Mutations in a minibinder against a bacterial SCP2 domain-containing protein

Target sequence: MLVFTKEWIEALAASLRENEKYQKSAKGFNSTFQFVVESVPKKGVTKTKSCGLKTPECEETWEGIKTGADFTMTASYETYYKICTGKMNAIVAMTTRKAKVKGNMVKLLKYTSATNNFVEAIQQLPNEFEGDFADM

Starting binder sequence: MKSKKSKKEKEEERQKLYNKFLLKLFEKNQDKEFTEKEIKEIEKAFNRAENAPPEVIKEIAKEFGLDLDQ

The two are predicted to dock like this:
Amino acid sequence: MLVFTKEWIEALAASLRENEKYQKSAKGFNSTFQFVVESVPKKGVTKTKSCGLKTPECEETWEGIKTGADFTMTASYETYYKICTGKMNAIVAMTTRKAKVKGNMVKLLKYTSATNNFVEAIQQLPNEFEGDFADM
Amino acid sequence: MKSKKSKKEKEEERQKLYNKFLLKLFEKNQDKEFTEKEIKEIEKAFNRAENAPPEVIKEIAKEFGLDLDQ
């Protein structure tokens, strides 16, 4: 399934609901988190994508932009590709601003174990990528 | 109040120190554009610090010019 689509965020949310390691580490986070994925036209990804979920409950998901989300993470499709394939650590991406976060960074950085478990859950999905990233 | 710290309390204090390291790195470098080499060095540092004793976390932070006792 293509990453950051409606199908993808729903599958991720379902996986996270059943992921005991994630649920334990994310206990108390109780936040809306959305992904804004910037295009990389030179590499065949011509559209910006966005989606999100309320986590760790993971019963609410959306495609597009939710007004007033607690966290909005914005990065290029290439940066997200690296995170989703294990080529870049998500916490490093956030702290170096390769992924720019609007929201309470003090709160977010208290949940590093949850962040690692979240990304691991992404990596276990049947992810498909677009453009030049489809064959990598 | 008991003065002796449990294993759980010691781990919570260690985790807070690690979180402090991450936050101070983030705050200090707001205007910096990191090279790919610097990003890899930061990733190695985070991996070393994540489960390290407090004194080791402090030494790693000093490598980036951060004083966690401040």

All structures and effects described here are computed predictions, not verified by measurement.

(1) The starting binder serves as the first working design. This mutant has alanine in place of Phe26, which packs against the target's Thr95, Arg97 and Met105, and glutamate in place of Phe46, which packs against the target's Ile91, Val92 and Thr95. The predicted change in binding is a large decrease, and the mutations are discarded. No reliable bound arrangement emerges. Removing an aromatic ring from each of the binder's first two helices probably strips away much of the nonpolar interface, though the two effects cannot be separated.

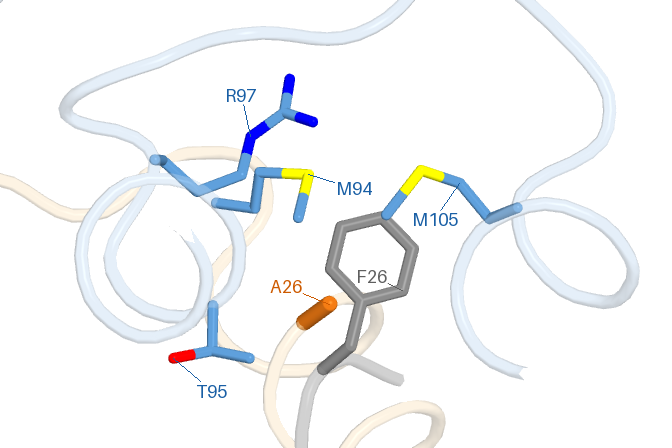
Alanine in place of Phe26 near target Met94, Thr95, Arg97 and Met105, with the old side chain gray, the new one orange and target residues blue. Throughout, dashed lines are the polar contacts of just the one model drawn; the description keeps to bonds found in a majority of the models.

(2) Leucine is put in place of Phe34, a binder loop residue resting on the target's Thr96. Against the working design, this mutant's predicted binding is judged far worse, and phenylalanine stays. Leu34 still touches Thr96, but binder residues 26 and 29 lose their backbone hydrogen bonds to the target's Arg97, while new polar contacts form elsewhere. The larger ring may hold this region in position around Arg97.

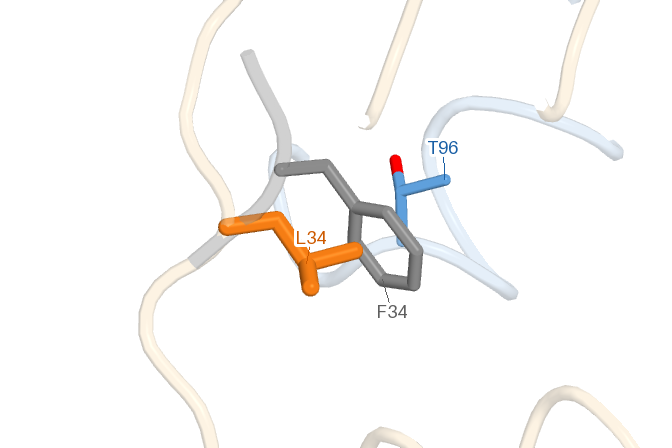
Leucine in place of Phe34, with target Thr96.

(3) This mutant has phenylalanine in place of Gln15, which grazes the target's Thr112 from the first helix, and valine in place of Ile39, which meets the target's Lys98 from the second. The predicted affinity trails that of the working design by a wide margin, so neither is kept. The binder has no dependable placement on the target, leaving no contacts to show which mutation is responsible.

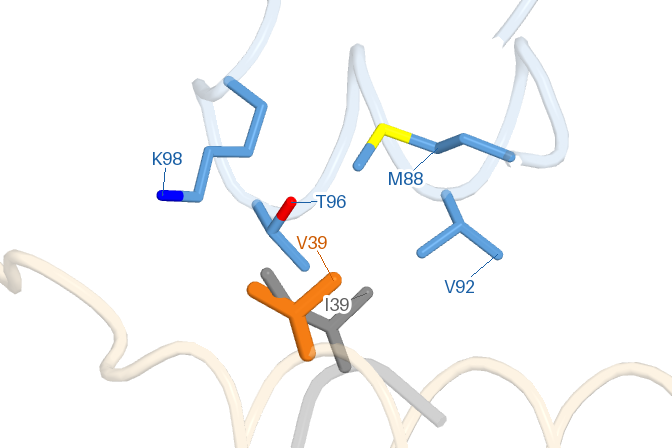
Valine in place of Ile39, with target Met88, Val92, Thr96 and Lys98.

(4) Histidine is put in place of Ile42, which packs from the second helix against the target's Thr96. Modelling suggests much poorer binding, and the mutation is dropped. His42 still reaches Thr96, but the binder's Phe26 and Gln30 lose contact with the target's Arg97. New hydrogen bonds from binder Gln15 and Asn19 to target Thr112 do not compensate. A flat, polar ring probably fits this spot less well than a branched hydrocarbon.

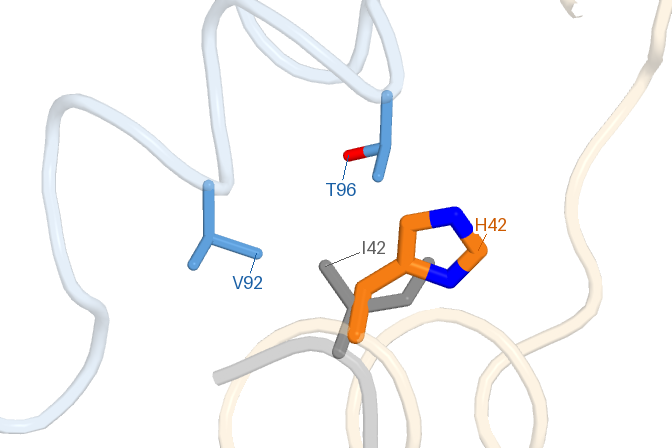
Histidine in place of Ile42, with target Val92 and Thr96.

(5) Arginine is put in place of Glu43, which lies in the second helix against the target's Asn89 and Val92. With this mutation on the binder, predicted binding is far down from the working design, which is retained. Arg43 touches the same residues, so contacts do not explain the loss. A positive charge may be unwelcome near the target's Lys87 and Lys98.

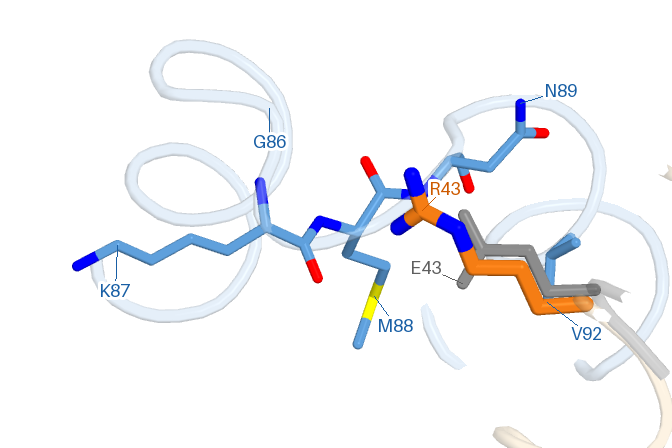
Arginine in place of Glu43, with target Gly86, Lys87, Met88, Asn89 and Val92.

(6) Tyrosine is put in place of Phe26, which contacts the target's Thr95, Arg97 and Met105 and forms a backbone hydrogen bond with Arg97. The predicted change in binding is an increase, and this mutant becomes the working design. Tyr26 keeps all these contacts and adds none, leaving the gain without an evident cause. Its ring preserves the packing, and its hydroxyl may suit a partly polar site.

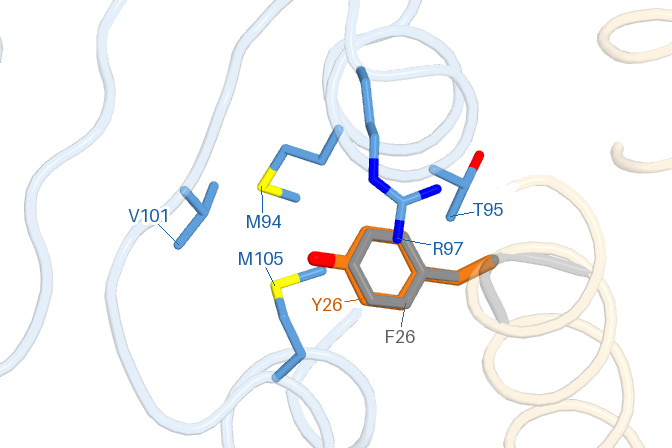
Tyrosine in place of Phe26, with target Met94, Thr95, Arg97, Val101 and Met105.

(7) Phenylalanine is put in place of Leu66, in a loop near the binder's C-terminus with no stable target contact. Compared with the working design, the mutant is predicted to bind far worse and is set aside. Phe66 is also clear of the target, so any effect is presumably indirect, perhaps through the binder's own fold.

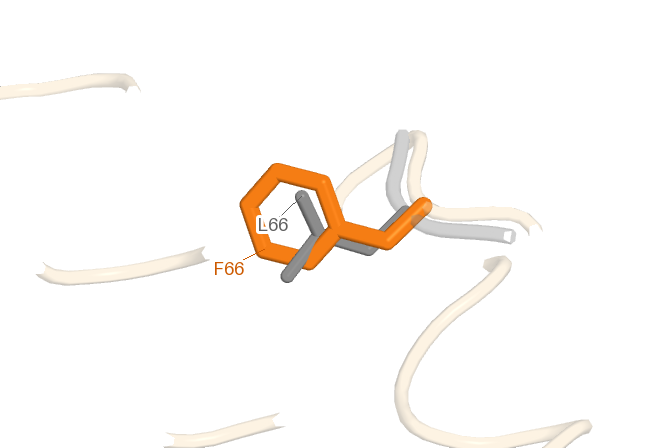
Phenylalanine in place of Leu66, with no target residue near enough to draw.

(8) Serine is put in place of Asn29, which ends the first helix and shares a backbone hydrogen bond with the target's Arg97. The computed affinity trails that of the working design, and asparagine stays. Ser29 packs against target Thr96 and hydrogen-bonds to Arg97 and the backbone of Thr95. More contacts need not mean a better fit, and the original bond's geometry may matter more.

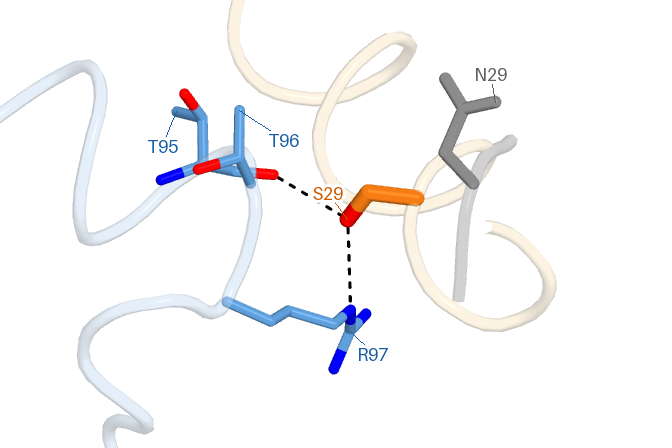
Serine in place of Asn29, with target Thr95, Thr96 and Arg97.

(9) This mutant has leucine in place of Tyr18, which brushes the target's Thr112 from the first helix, and asparagine in place of Glu43, which contacts the target's Asn89 and Val92. Modelling suggests poorer binding, and both are dropped. Leu18 makes no lasting contact, while Asn43 touches Val92 and hydrogen-bonds to the Asn89 backbone. Despite new contacts elsewhere, the binder's Phe46 leaves target Thr95. That shift or the lost negative charge could contribute, but neither mutation is isolated.

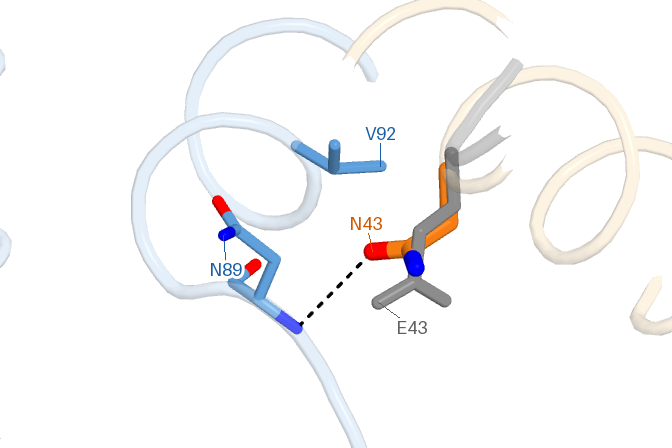
Asparagine in place of Glu43, with target Asn89 and Val92.

(10) The second helix receives tryptophan in place of Phe46, which covers the target's Ile91, Val92 and Thr95, and lysine in place of Glu50, which hydrogen-bonds to the target's Asn116. With this pair, predicted binding is sharply down, and the working design stands. Trp46 keeps Ile91 and Val92 but exchanges Thr95 for target Asn89, and Lys50 makes no stable contact. The larger ring may sit poorly, although the charge reversal could also be responsible.

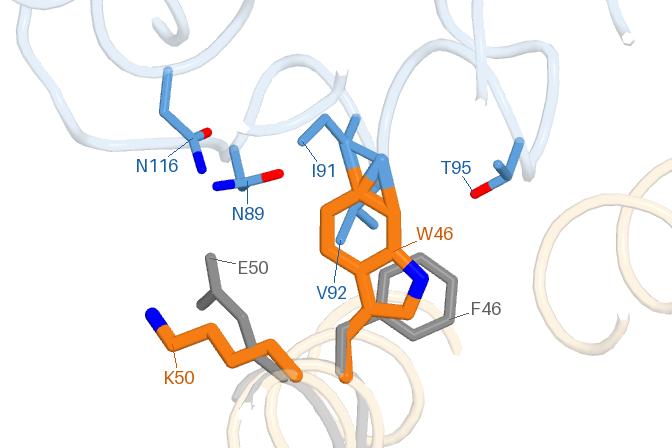
Tryptophan in place of Phe46 and lysine in place of Glu50, with target Asn89, Ile91, Val92, Thr95 and Asn116.

(11) This mutant has lysine in place of Asn29 and histidine in place of Glu50, which hydrogen-bond to the target's Arg97 and Asn116, respectively. The predicted change in binding is a large decrease, so neither is carried forward. Both new residues only skim their partners, and binder Ile39 leaves target Lys98. Lysine beside arginine may be repelled, but its share of the loss is unknown.

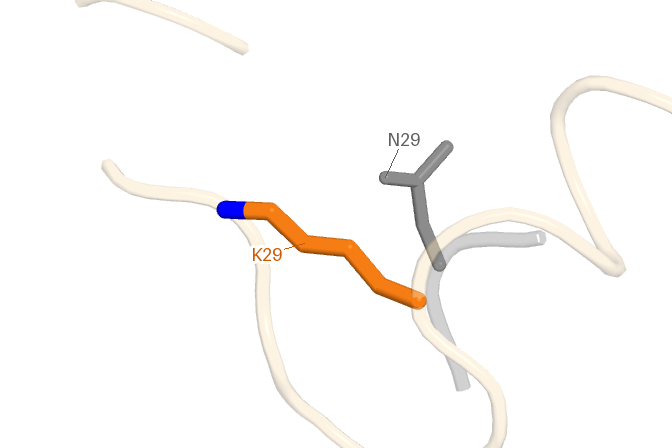
Lysine in place of Asn29, with no target residue close enough to be shown.

(12) Tyrosine is put in place of Asn19, a first-helix residue in light contact with the target's Leu109, Lys110 and Thr112. The mutant's predicted binding is judged about equivalent to that of the working design, which keeps asparagine. Tyr19 packs against Lys110 and hydrogen-bonds to its backbone. These contacts probably lie at the interface rim, where competition from water limits their value.

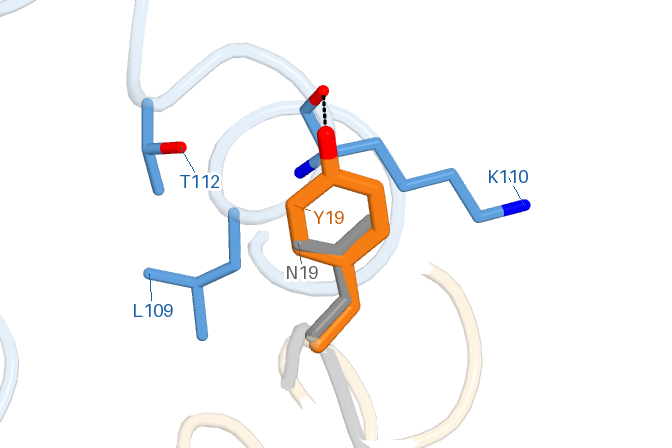
Tyrosine in place of Asn19, with target Leu109, Lys110 and Thr112.

(13) Glutamate is put in place of Tyr26, whose ring lies against the target's Thr95, Arg97 and Met105. The expected affinity falls far short of the working design's, and tyrosine stays. No well-defined complex is obtained. Although glutamate could in principle pair with Arg97, the site appears to need a broad packing surface more than a complementary charge.

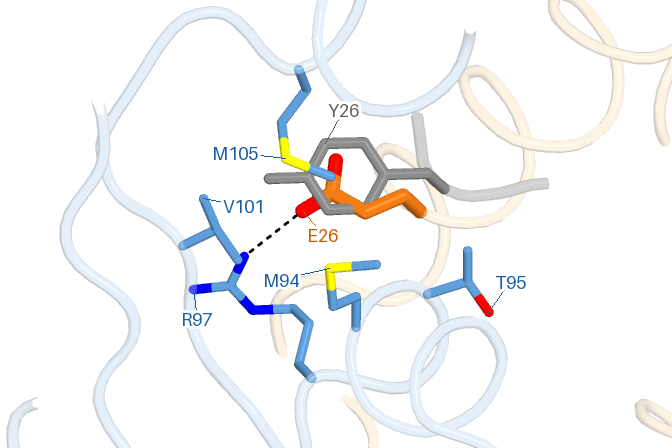
Glutamate in place of Tyr26, with target Met94, Thr95, Arg97, Val101 and Met105.

(14) This mutant has glycine in place of Leu22, which lightly touches the target's Ile91, Thr95, Leu109 and Thr112, and arginine in place of Glu43, which packs against the target's Asn89 and Val92. Modelling suggests much poorer binding, and both are discarded. Gly22 only grazes Thr95, Arg43 only grazes target Met88 and Val92, and binder Phe46 loses Thr95. Arginine alone gives a large predicted loss in mutant 5, so any further cost of glycine, which tends to weaken helices, is uncertain.

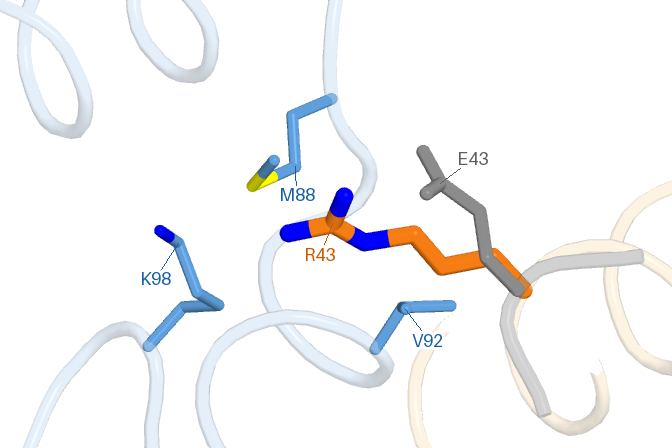
Arginine in place of Glu43, with target Met88, Val92 and Lys98 and the old binder superimposed on the new pose.

(15) This mutant has glutamine in place of both Tyr26, which contacts the target's Thr95, Arg97 and Met105, and Phe34, which contacts the target's Thr96. With these mutations, predicted binding is far down, and the working design is unchanged. Gln26 keeps Thr95 and Met105 but loses Arg97. Gln34 touches Thr96 and hydrogen-bonds to the Arg97 backbone, while binder Ile42 leaves Thr96. Flexible amides seem to be poor substitutes for this pair of rings.

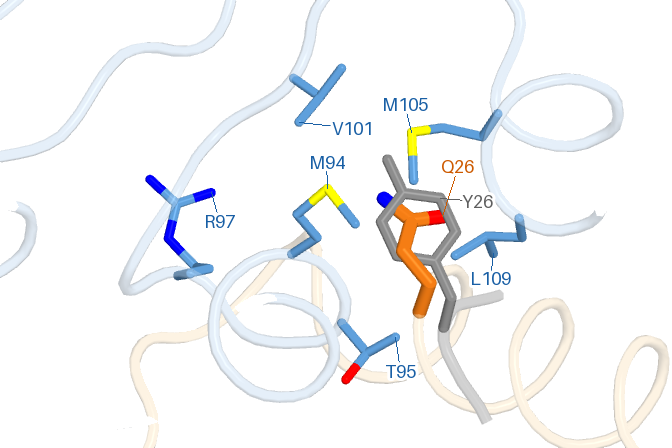
Glutamine in place of Tyr26, with target Met94, Thr95, Arg97, Val101, Met105 and Leu109.

(16) This mutant has phenylalanine in place of Leu25, a first-helix residue without stable target contact, and tyrosine in place of Phe46, which packs against the target's Ile91, Val92 and Thr95. The predicted change in binding is an increase, and both mutations join Tyr26 in the working design. Phe25 reaches target Thr95 and Thr96, while Tyr46 retains the old packing and adds a hydrogen bond to Thr95. Binder Ile42 also gains Val92, and binder Glu43 bonds to the backbone of target Asn89. Fuller coverage of the threonines probably helps, though neither mutation can be credited alone.

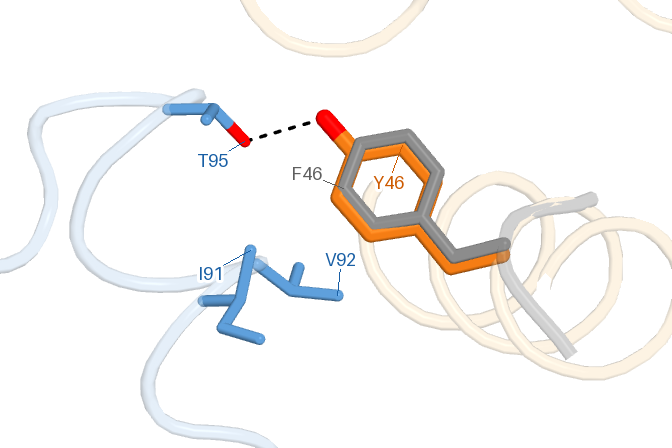
Tyrosine in place of Phe46, with target Ile91, Val92 and Thr95.

(17) Glutamate is put in place of Leu22, which now packs from the first helix against the target's Ile91. Against the working design, the mutant's computed binding is judged worse, and leucine stays. Glu22 keeps Ile91 and adds packing and a hydrogen bond with target Thr112. The cost of drawing a charge out of water beside isoleucine may outweigh that bond.

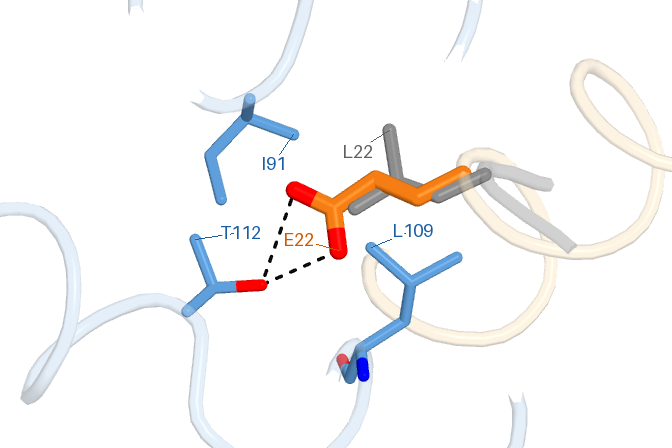
Glutamate in place of Leu22, with target Ile91, Leu109 and Thr112.

(18) Serine is put in place of Glu50, the hydrogen-bond partner of the target's Asn116. The predicted affinity roughly equals that of the working design, which keeps glutamate. Ser50 makes no lasting contact, and binder Glu43 loses its bond to target Asn89. Both bonds appear dispensable, so losing the Asn116 bond is unlikely by itself to explain mutants 10 and 11.

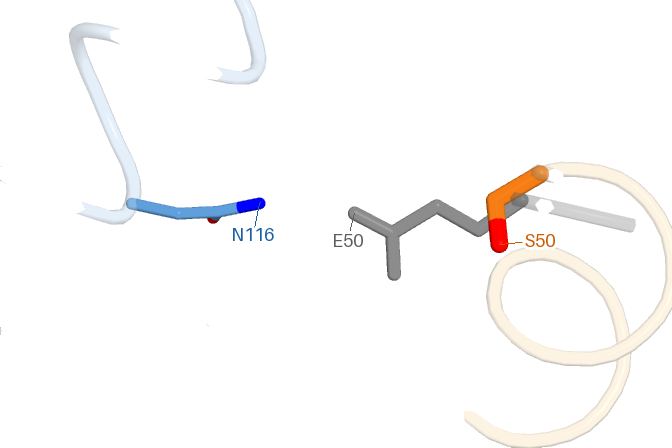
Serine in place of Glu50, with target Asn116.

(19) Threonine is put in place of Tyr26, which contacts the target's Thr95, Arg97 and Met105. Modelling suggests poorer binding, and the mutation is not kept. Thr26 reaches only Thr95, and the backbone bond from binder Asn29 to Arg97 gives way to one from binder Gln30. A hydroxyl on a short side chain apparently cannot replace the ring's reach.

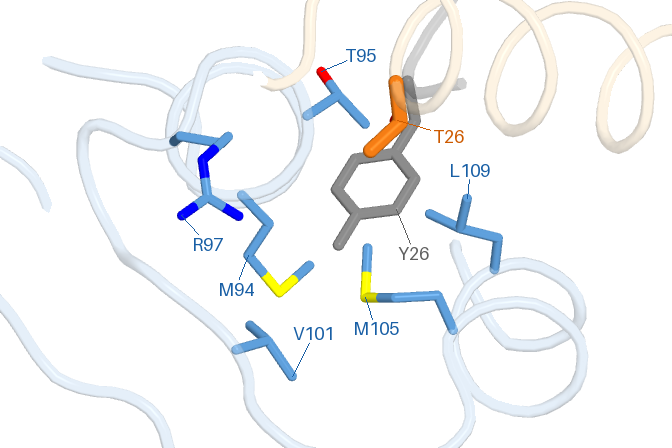
Threonine in place of Tyr26, with target Met94, Thr95, Arg97, Val101, Met105 and Leu109.

The best design overall is mutant 16, carrying Phe25, Tyr26 and Tyr46. It has a confidently modelled interface and is predicted to bind far better than the starting binder.

Final binder sequence: MKSKKSKKEKEEERQKLYNKFLLKFYEKNQDKEFTEKEIKEIEKAYNRAENAPPEVIKEIAKEFGLDLDQ

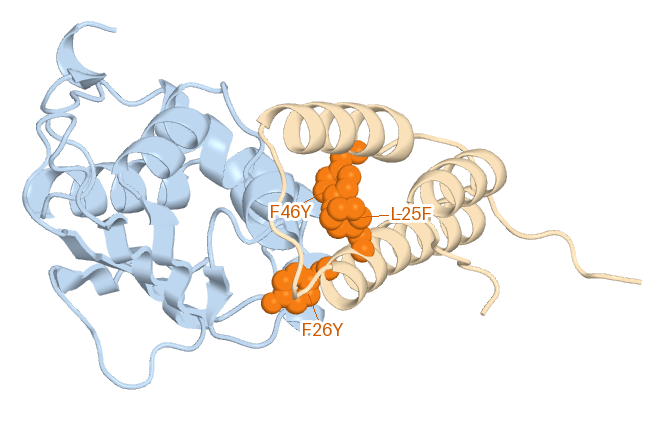
The whole final complex, with the target pale blue, the binder pale orange and side chains that differ from the start as orange spheres.

The predictions favor a binder that covers the target's Ile91, Val92, Thr95 and Thr96 with rings and nonpolar side chains while holding Arg97 and Met105. Binder position 26 calls for an aromatic ring, with tyrosine the best residue tried. Phenylalanine at 25 and tyrosine at 46 are favored as a pair. Phe34 and Ile42 are preferred against target Thr96, Leu22 against Ile91, Asn29 beside Arg97, and Glu43 beside Asn89 and Val92. Binder Leu23, against target Val106 and Leu109, is never varied, and Ile39, against Lys98, is never varied alone. Position 19 tolerates tyrosine and position 50 serine, without predicted gain.

The predictions argue against small or nonaromatic residues at binder position 26, glutamate at 22, histidine at 42, arginine at 43, and phenylalanine at 66, even though that position lies away from the target. Extra hydrogen bonds appear to offer little when they come at the expense of the central packing.